# Tuning a minibinder against an inorganic diphosphatase

A tyrosine on a loop, flanked by charged residues, marked one end of the site on this inorganic diphosphatase from the Patescibacteria group. A 94-residue minibinder was altered against it step by step, each variant being compared with the best design so far, called the reference. All structures and binding outcomes here were computed, not measured.

Target sequence: MKAIIEIPKGDNRRRHIKYDKSGFIDLGLIKDTIPVNDGIMPVHYGFIPETLNEKEGDEVDVLILSDRKLNVGQEIEINPIALIRREDEDDKIVATDETRQSIKKWDDIMESEKILIKNFFSHHHKFLAIEDSDNAREYVENSQTVF

Starting binder: SLAKLIKKQLKKVPENQRKILKISFLEFVKAEAEGDESYDVDKQIEKLRKKGISLGDAAKKLVEAAKKVIDENPDKKEEIIDSVRKALFLNDSI

Co-folded model of the target and the binder:
């Protein structure tokens, strides 16, 4: 399945796709809201197009484990490996690209990366569960706005 | 203040529509502050009204207040943009 990058790994600026999908709007420094990792995005962050998170009113979010340097707005092929259930229902897909094929599940991720992801993305809201790849794929399928 | 009005208007909007209003309003404030005459604010308000009366009414009130603040403070455009951004997104999680 495909994802679009909003905040590349190593970036310090929040971004969101515009409502009309014509580009991205800068929402300011990540550090202003999440000081973890000095406000630096620890993984590639984006969304899965043609999906809806009904609680949030925007596309399903995804964390992408990749060794590639990716740019804002870049489309990438991904493989879901886990689903993070968060207490505010702003749930996150965890996925890999071709550079991380050995990672098939959450527990395959290096311990230091798991700790950093947890600390960063649970700063405001706790993780309730981390579910497997089958649940992640089903979550995306159930969120599709186009058949 | 504009920050207080933003918080008041957001509470009137259904939770699943608040992000679209926040993003659309920040886009407007940036366009207005930069003098982007190609940005059609009335067209954007009508799109939001099709999504709900509360959303369109909130957008109209916010746009009117922001125009006034920008017009009265032409030398503080970046400060206004930053204040709006903080009022909209400071407590917004990723």
């Amino acid at each position: 399945m495909k994802a679009i990058i909003e905040i590349p790994k190593g970036d310090n600026r929040r971004r969101h796709i515009k409502y009309d999908k014509s580009g991205f709007i800068d929402l300011g420094l990540i550090k202003d809201t999440i000081p973890v990792n000095d406000g630096i995005m620890p993984v590639h962050y984006g969304f899965i197009p043609e999906t809806l998170n009904e609680k949030e009113g925007d596309e399903v979010d995804v964390l992408i484990l990749s060794d590639r340097k990716l740019n804002v707005g870049q489309e990438i092929e991904i493989n879901p490996i886990a689903l993070i259930r968060r207490e505010d229902e702003d749930d996150k897909i965890v996925a890999t690209d071709e550079t991380r094929q050995s990672i098939k599940k959450w527990d395959d991720i290096m311990e230091s990366e798991k700790i950093l992801i947890k600390n960063f993305f649970s700063h405001h809201h706790k993780f309730l569960a981390i579910e497997d790849s089958d649940n992640a794929r089903e979550y995306v399928e159930n969120s599709q706005t186009v058949f | 203040s504009l920050a207080k009005l933003i918080k008041k208007q957001l509470k009137k909007v259904p939770e699943n529509q608040r992000k679209i209003l926040k993003i659309s309003f920040l886009e407007f404030v940036k366009a207005e502050a930069e003098g982007d005459e190609s940005y059609d604010v009335d067209k954007q308000i009508e799109k939001l009204r099709k999504k709900g009366i509360s959303l369109g009414d909130a957008a109209k009130k916010l746009v009117e207040a922001a125009k006034k603040v920008i017009d009265e403070n032409p030398d503080k455009k970046e400060e206004i943009i930053d204040s709006v951004r903080k009022a909209l997104f400071l407590n917004d999680s990723i």

## Step 1: E27Y

Binder E27, on helix 2, lay against target K18 and I25 and formed a salt bridge with the lysine. The predicted outcome of E27Y was a loss of binding. Tyrosine kept both neighbours but replaced the salt bridge with a hydrogen bond, suggesting that K18 preferred a charged partner.

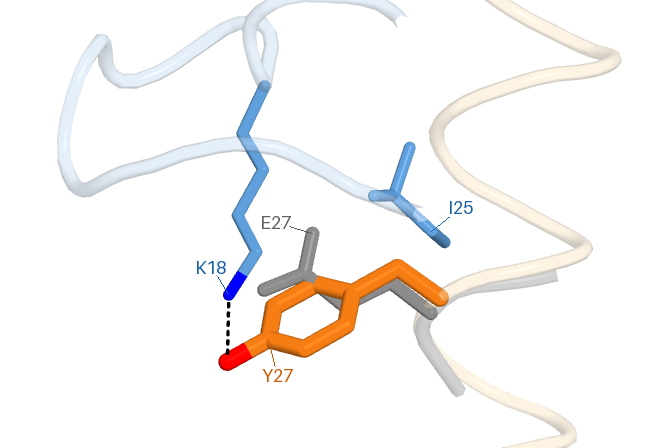
E27Y, with the old side chain in gray, the new one in orange, and target K18 and I25 in blue. Here and below, any dashes link polar atoms that lie close in one sampled model; the text counts only contacts that most of the models share.

## Step 2: K30M

A turn further along, binder K30 touched target I25 and hydrogen-bonded to the backbone of D26. Modelled binding for K30M showed a gain, making it the reference. Methionine stayed on I25, probably a better match for that nonpolar side chain, while binder R85 took over the backbone bond.

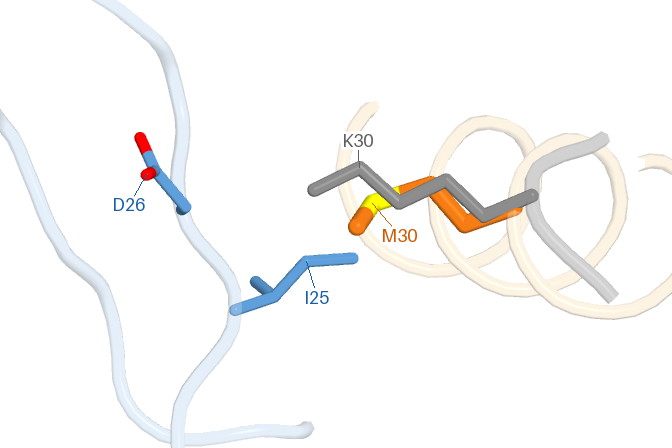
K30M beside target I25 and D26.

## Step 3: E15D

Binder loop residue E15 formed a salt bridge with target K55. Benchmarked against the reference, E15D ranked about equally for predicted binding and was not kept. The shorter acid scarcely reached K55, so that bridge apparently contributed little.

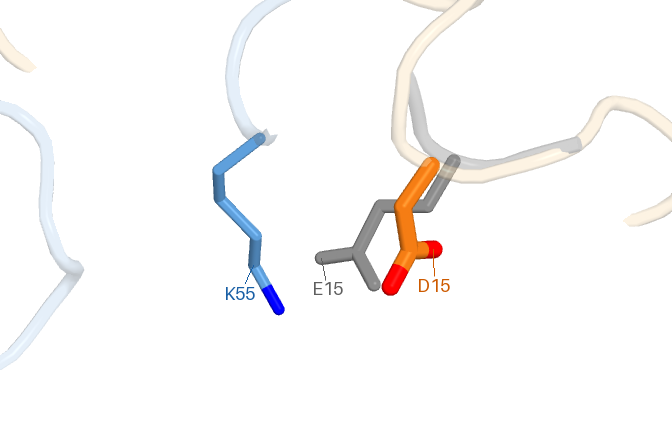
E15D with target K55.

## Step 4: I20Q+E27D

On helix 2, binder I20 rested on target Y19, the loop tyrosine. Binder E27 touched target K18 and I25, but now sat near the like-charged D20. Together, I20Q+E27D improved the computed affinity, and both were carried forward.

Glutamine stayed on Y19, while aspartate restored the K18 salt bridge and avoided D20. Better charge pairing was a plausible cause, though neither change was tested alone.

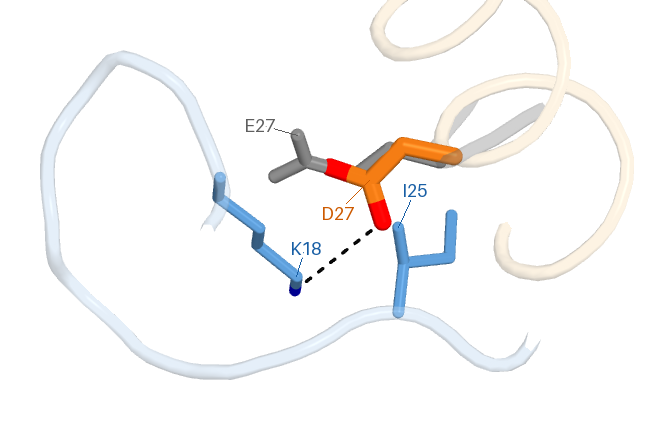
E27D with target K18 and I25.

## Step 5: I23Q

Binder I23, on helix 2, nestled among target H16, Y19, I25 and L27. Taking on I23Q cost the binder predicted affinity. Glutamine hydrogen-bonded to H16 but left the other residues, and that bond presumably could not repay the lost hydrophobic packing.

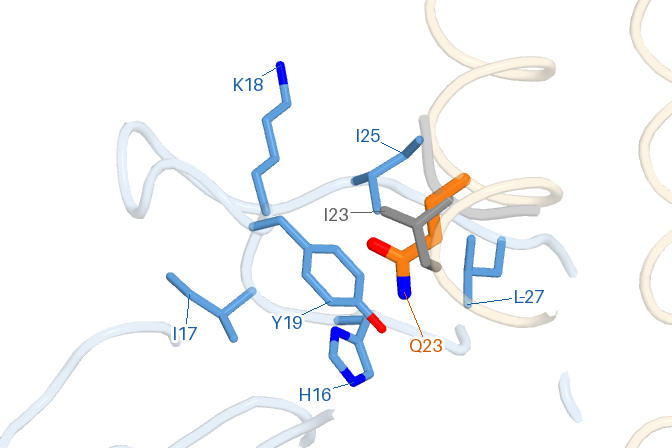
I23Q among target H16, I17, K18, Y19, I25 and L27.

## Step 6: N16L

Binder loop residue N16 only grazed the target loop from E54 to G57. With N16L, binding was expected to be compromised. Leucine settled against target K55, while binder K19 lost its salt bridge to target E56. Other contacts formed elsewhere, leaving the cause unclear.

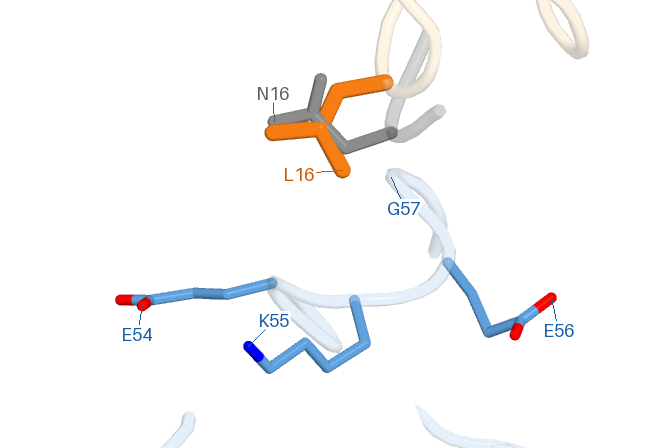
N16L beside target E54, K55, E56 and G57.

## Step 7: R85I+I94H

Binder R85, on helix 5, lay along target D26 and L27, bonding to the D26 backbone. The binder's terminal I94 occupied a pocket of target R14, I30, I34, M41 and Y45. The outcome of R85I+I94H was a large loss of predicted binding.

I85 retained only L27, and H94 reached target F121 but left I30, M41 and Y45. Either change could have been responsible.

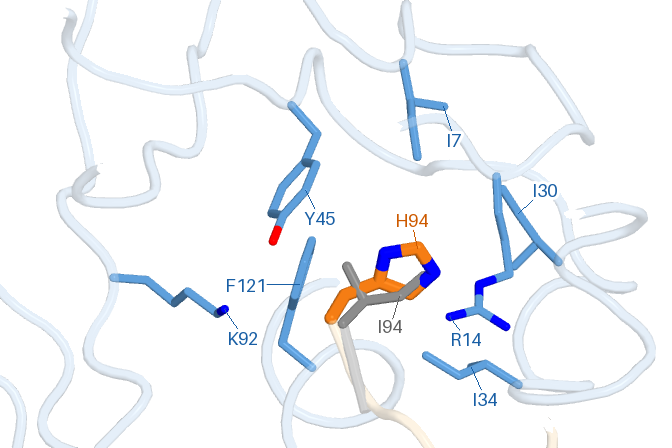
I94H among target I7, R14, I30, I34, Y45, K92 and F121.

## Step 8: L90P

L90, in the binder's tail, brushed target D32, T33 and H124. Modelled binding for L90P fell far below the reference. Proline just skimmed T33, and binder D92 lost its backbone hydrogen bond to target R14. Since leucine had touched so little, proline's constrained backbone seemed the likelier culprit.

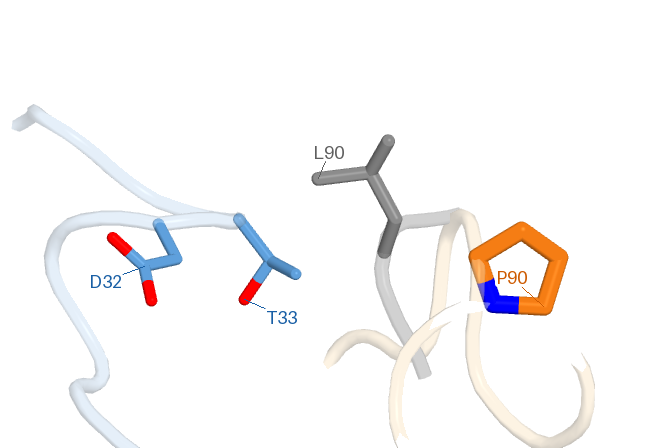
L90P near target D32 and T33.

## Step 9: I94W

Binder I94 filled its pocket while its backbone bonded to target R86 and K92. Against the reference, I94W ranked about level for predicted binding, and isoleucine stayed.

Tryptophan kept the pocket contacts, added target I7 and F120, and hydrogen-bonded to T33. The tail lost other hydrogen bonds, including that to K92, perhaps cancelling the extra packing.

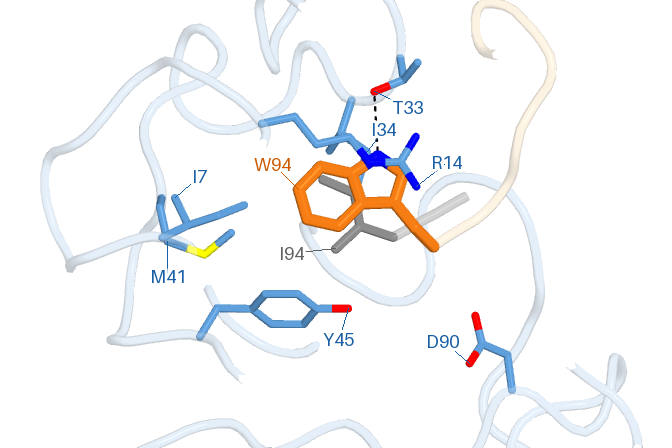
I94W among target I7, R14, T33, I34, M41, Y45 and D90.

## Step 10: F89Q

Binder F89, on helix 5, leaned on target L27. Once introduced, F89Q severely compromised the computed affinity. Glutamine found no lasting partner, and binder I23 slipped off target I25 and L27. The ring had probably supported a wider hydrophobic cluster.

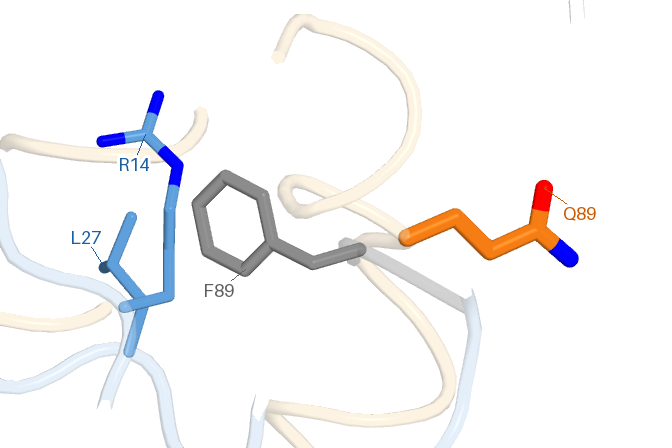
F89Q with target R14 and L27.

## Step 11: I94Q

Binder I94 had largely nonpolar neighbours, including target I30, I34 and M41. Adopting I94Q brought a predicted loss of binding. Glutamine hydrogen-bonded to target R14 and Y45 but gave up I30 and M41, suggesting that this pocket valued nonpolar bulk above polar bonds.

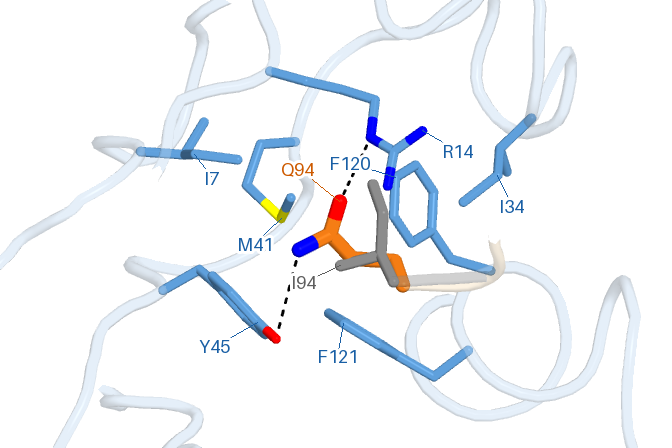
I94Q among target I7, R14, I34, M41, Y45, F120 and F121.

## Step 12: Q20Y+R85W

Binder Q20 touched target Y19, while binder R85 held target D26 and L27. With Q20Y+R85W, binding was expected to be badly compromised.

Tyrosine spread over target H16, K18, Y19 and D58, hydrogen-bonding to K21 and E59. Tryptophan bonded to the L27 backbone but abandoned D26, and binder I23 and L26 both left L27. Disruption there may have outweighed the tyrosine's contacts, although the effects could not be separated.

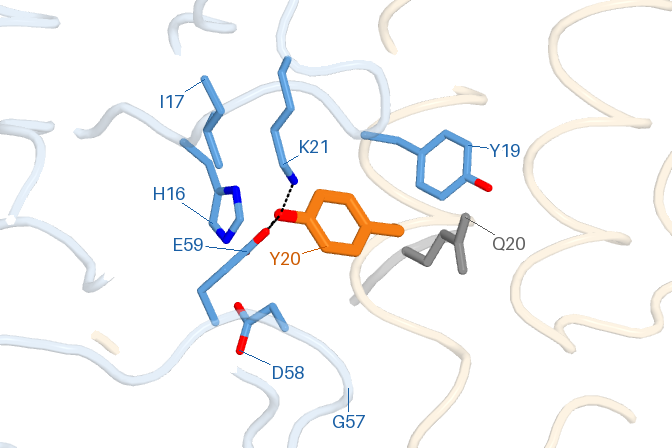
Q20Y among target H16, I17, Y19, K21, G57, D58 and E59.

## Step 13: R85L

Binder R85 bonded to the target D26 backbone despite lying near the positive target R13. The computed outcome of R85L was a large loss of binding. Leucine touched only target L27, and the remaining interface was unchanged. Arginine's hold on D26 thus appeared to outweigh any repulsion.

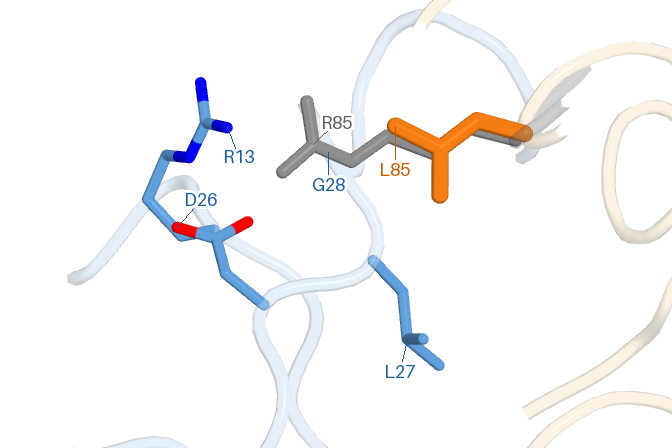
R85L with target R13, D26, L27 and G28.

## Step 14: R85D

This change reversed the charge of binder R85, beside target R13, D26 and L27. Modelled binding for R85D showed a steep loss. The binder shifted, with aspartate hydrogen-bonding to target H16 and touching I25. The short acid presumably could not replace arginine's reach or its donation to a backbone carbonyl.

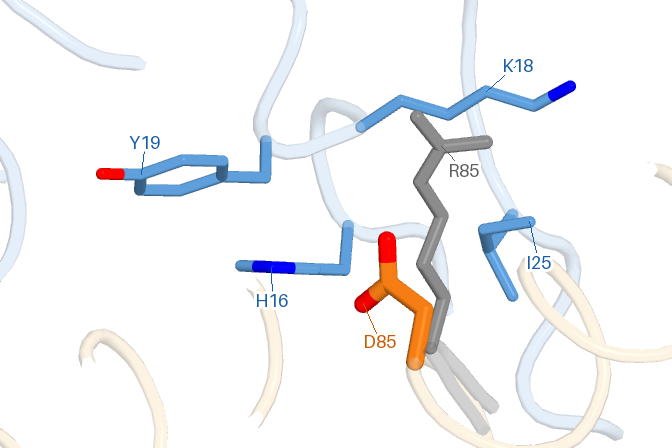
R85D, with the old binder laid onto the new pose, near target H16, K18, Y19 and I25.

## Step 15: I94V

Binder I94 reached target R14, I30 and M41 as well as I34 and Y45. Compared with the reference, I94V ranked lower for predicted binding. Valine kept I34 and Y45 and met target F121 but lost the others, so size seemed to matter alongside hydrophobicity.

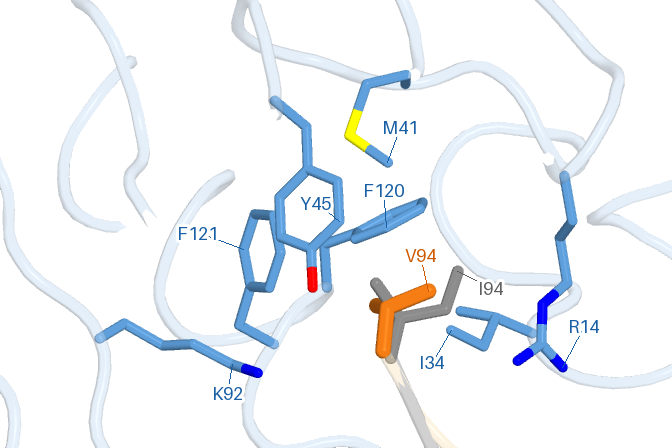
I94V among target R14, I34, M41, Y45, K92, F120 and F121.

## Step 16: V13L+L26Y

Binder loop residue V13 made no consistent target contact, whereas L26, on helix 2, covered target I25 and L27. Introducing V13L+L26Y sharply reduced the computed affinity.

L13 remained off the interface and Y26 kept both partners, but binder I23 and M30 lost I25. The ring may have crowded them, though an internal effect of V13L could not be excluded.

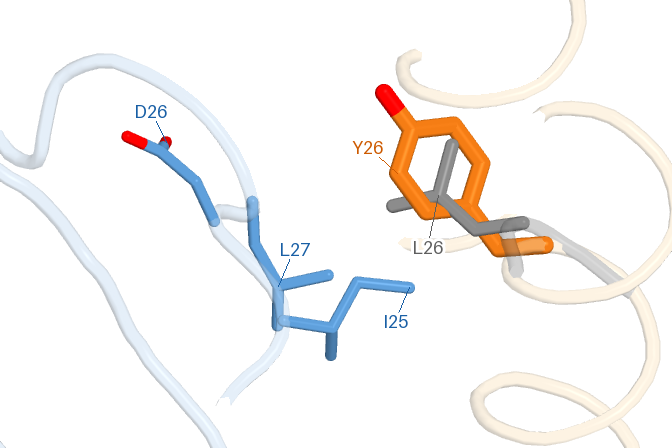
L26Y beside target I25, D26 and L27.

## Step 17: Q20W

Binder Q20 still touched only target Y19. Taking on Q20W improved predicted binding, and this variant became the reference. Tryptophan lay across target H16, K18, Y19 and D58 and hydrogen-bonded to the G57 backbone, while binder R85 gained a salt bridge to target D26.

The broad ring probably helped by spanning both target loops. Tyrosine's similar contacts in step 12 hinted that R85W had been the liability there.

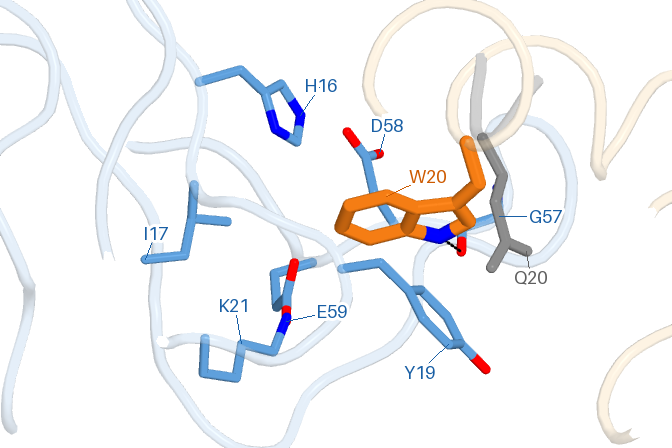
Q20W among target H16, I17, Y19, K21, G57, D58 and E59.

## Step 18: W20K+I53V

Binder W20 bridged those loops, while I53, on helix 4, had no regular target partner. With W20K+I53V, binding was expected to weaken, so the reference stood. Lysine retained only target Y19, which binder K51 no longer touched. Losing the ring was the likely cause, although I53V was never isolated.

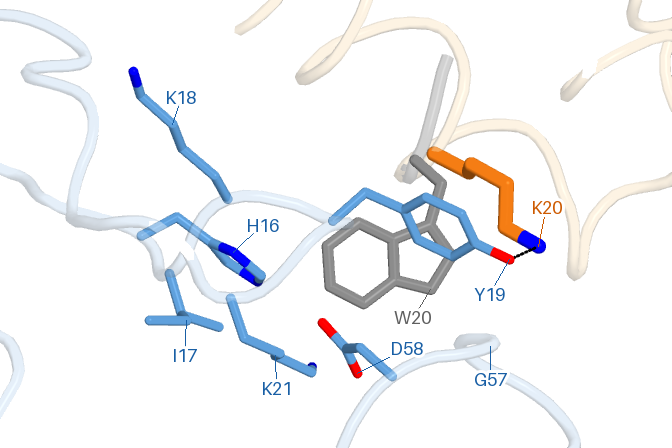
W20K among target H16, I17, K18, Y19, K21, G57 and D58.

## What the target wanted

The best design carried I20W+E27D+K30M. It ranked far above the start for predicted binding, with a confidently modelled interface.

Final binder: SLAKLIKKQLKKVPENQRKWLKISFLDFVMAEAEGDESYDVDKQIEKLRKKGISLGDAAKKLVEAAKKVIDENPDKKEEIIDSVRKALFLNDSI

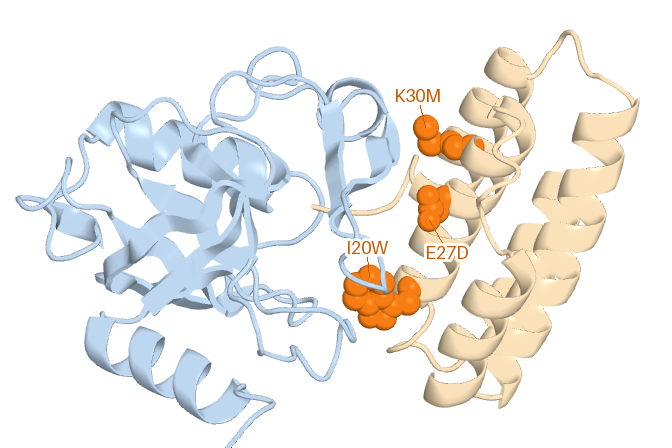
The final complex, with the target pale blue, the binder pale orange, and side chains differing from the start as orange spheres.

The predictions favored a hydrophobic centre, with binder I23, L26, M30 and F89 covering target I25 and L27. Around it, they favored tryptophan at binder position 20 against the target's Y19 loop, an acid at 27 facing target K18, and arginine at 85 holding target D26. At position 94, the pocket suited a substantial nonpolar side chain, either isoleucine or tryptophan.

They disfavored glutamine at binder positions 23, 89 and 94, even where it added hydrogen bonds, along with valine at 94 and leucine at 16. Among single changes, the ones most to avoid were replacing R85, removing the F89 ring and putting proline at position 90 in the tail.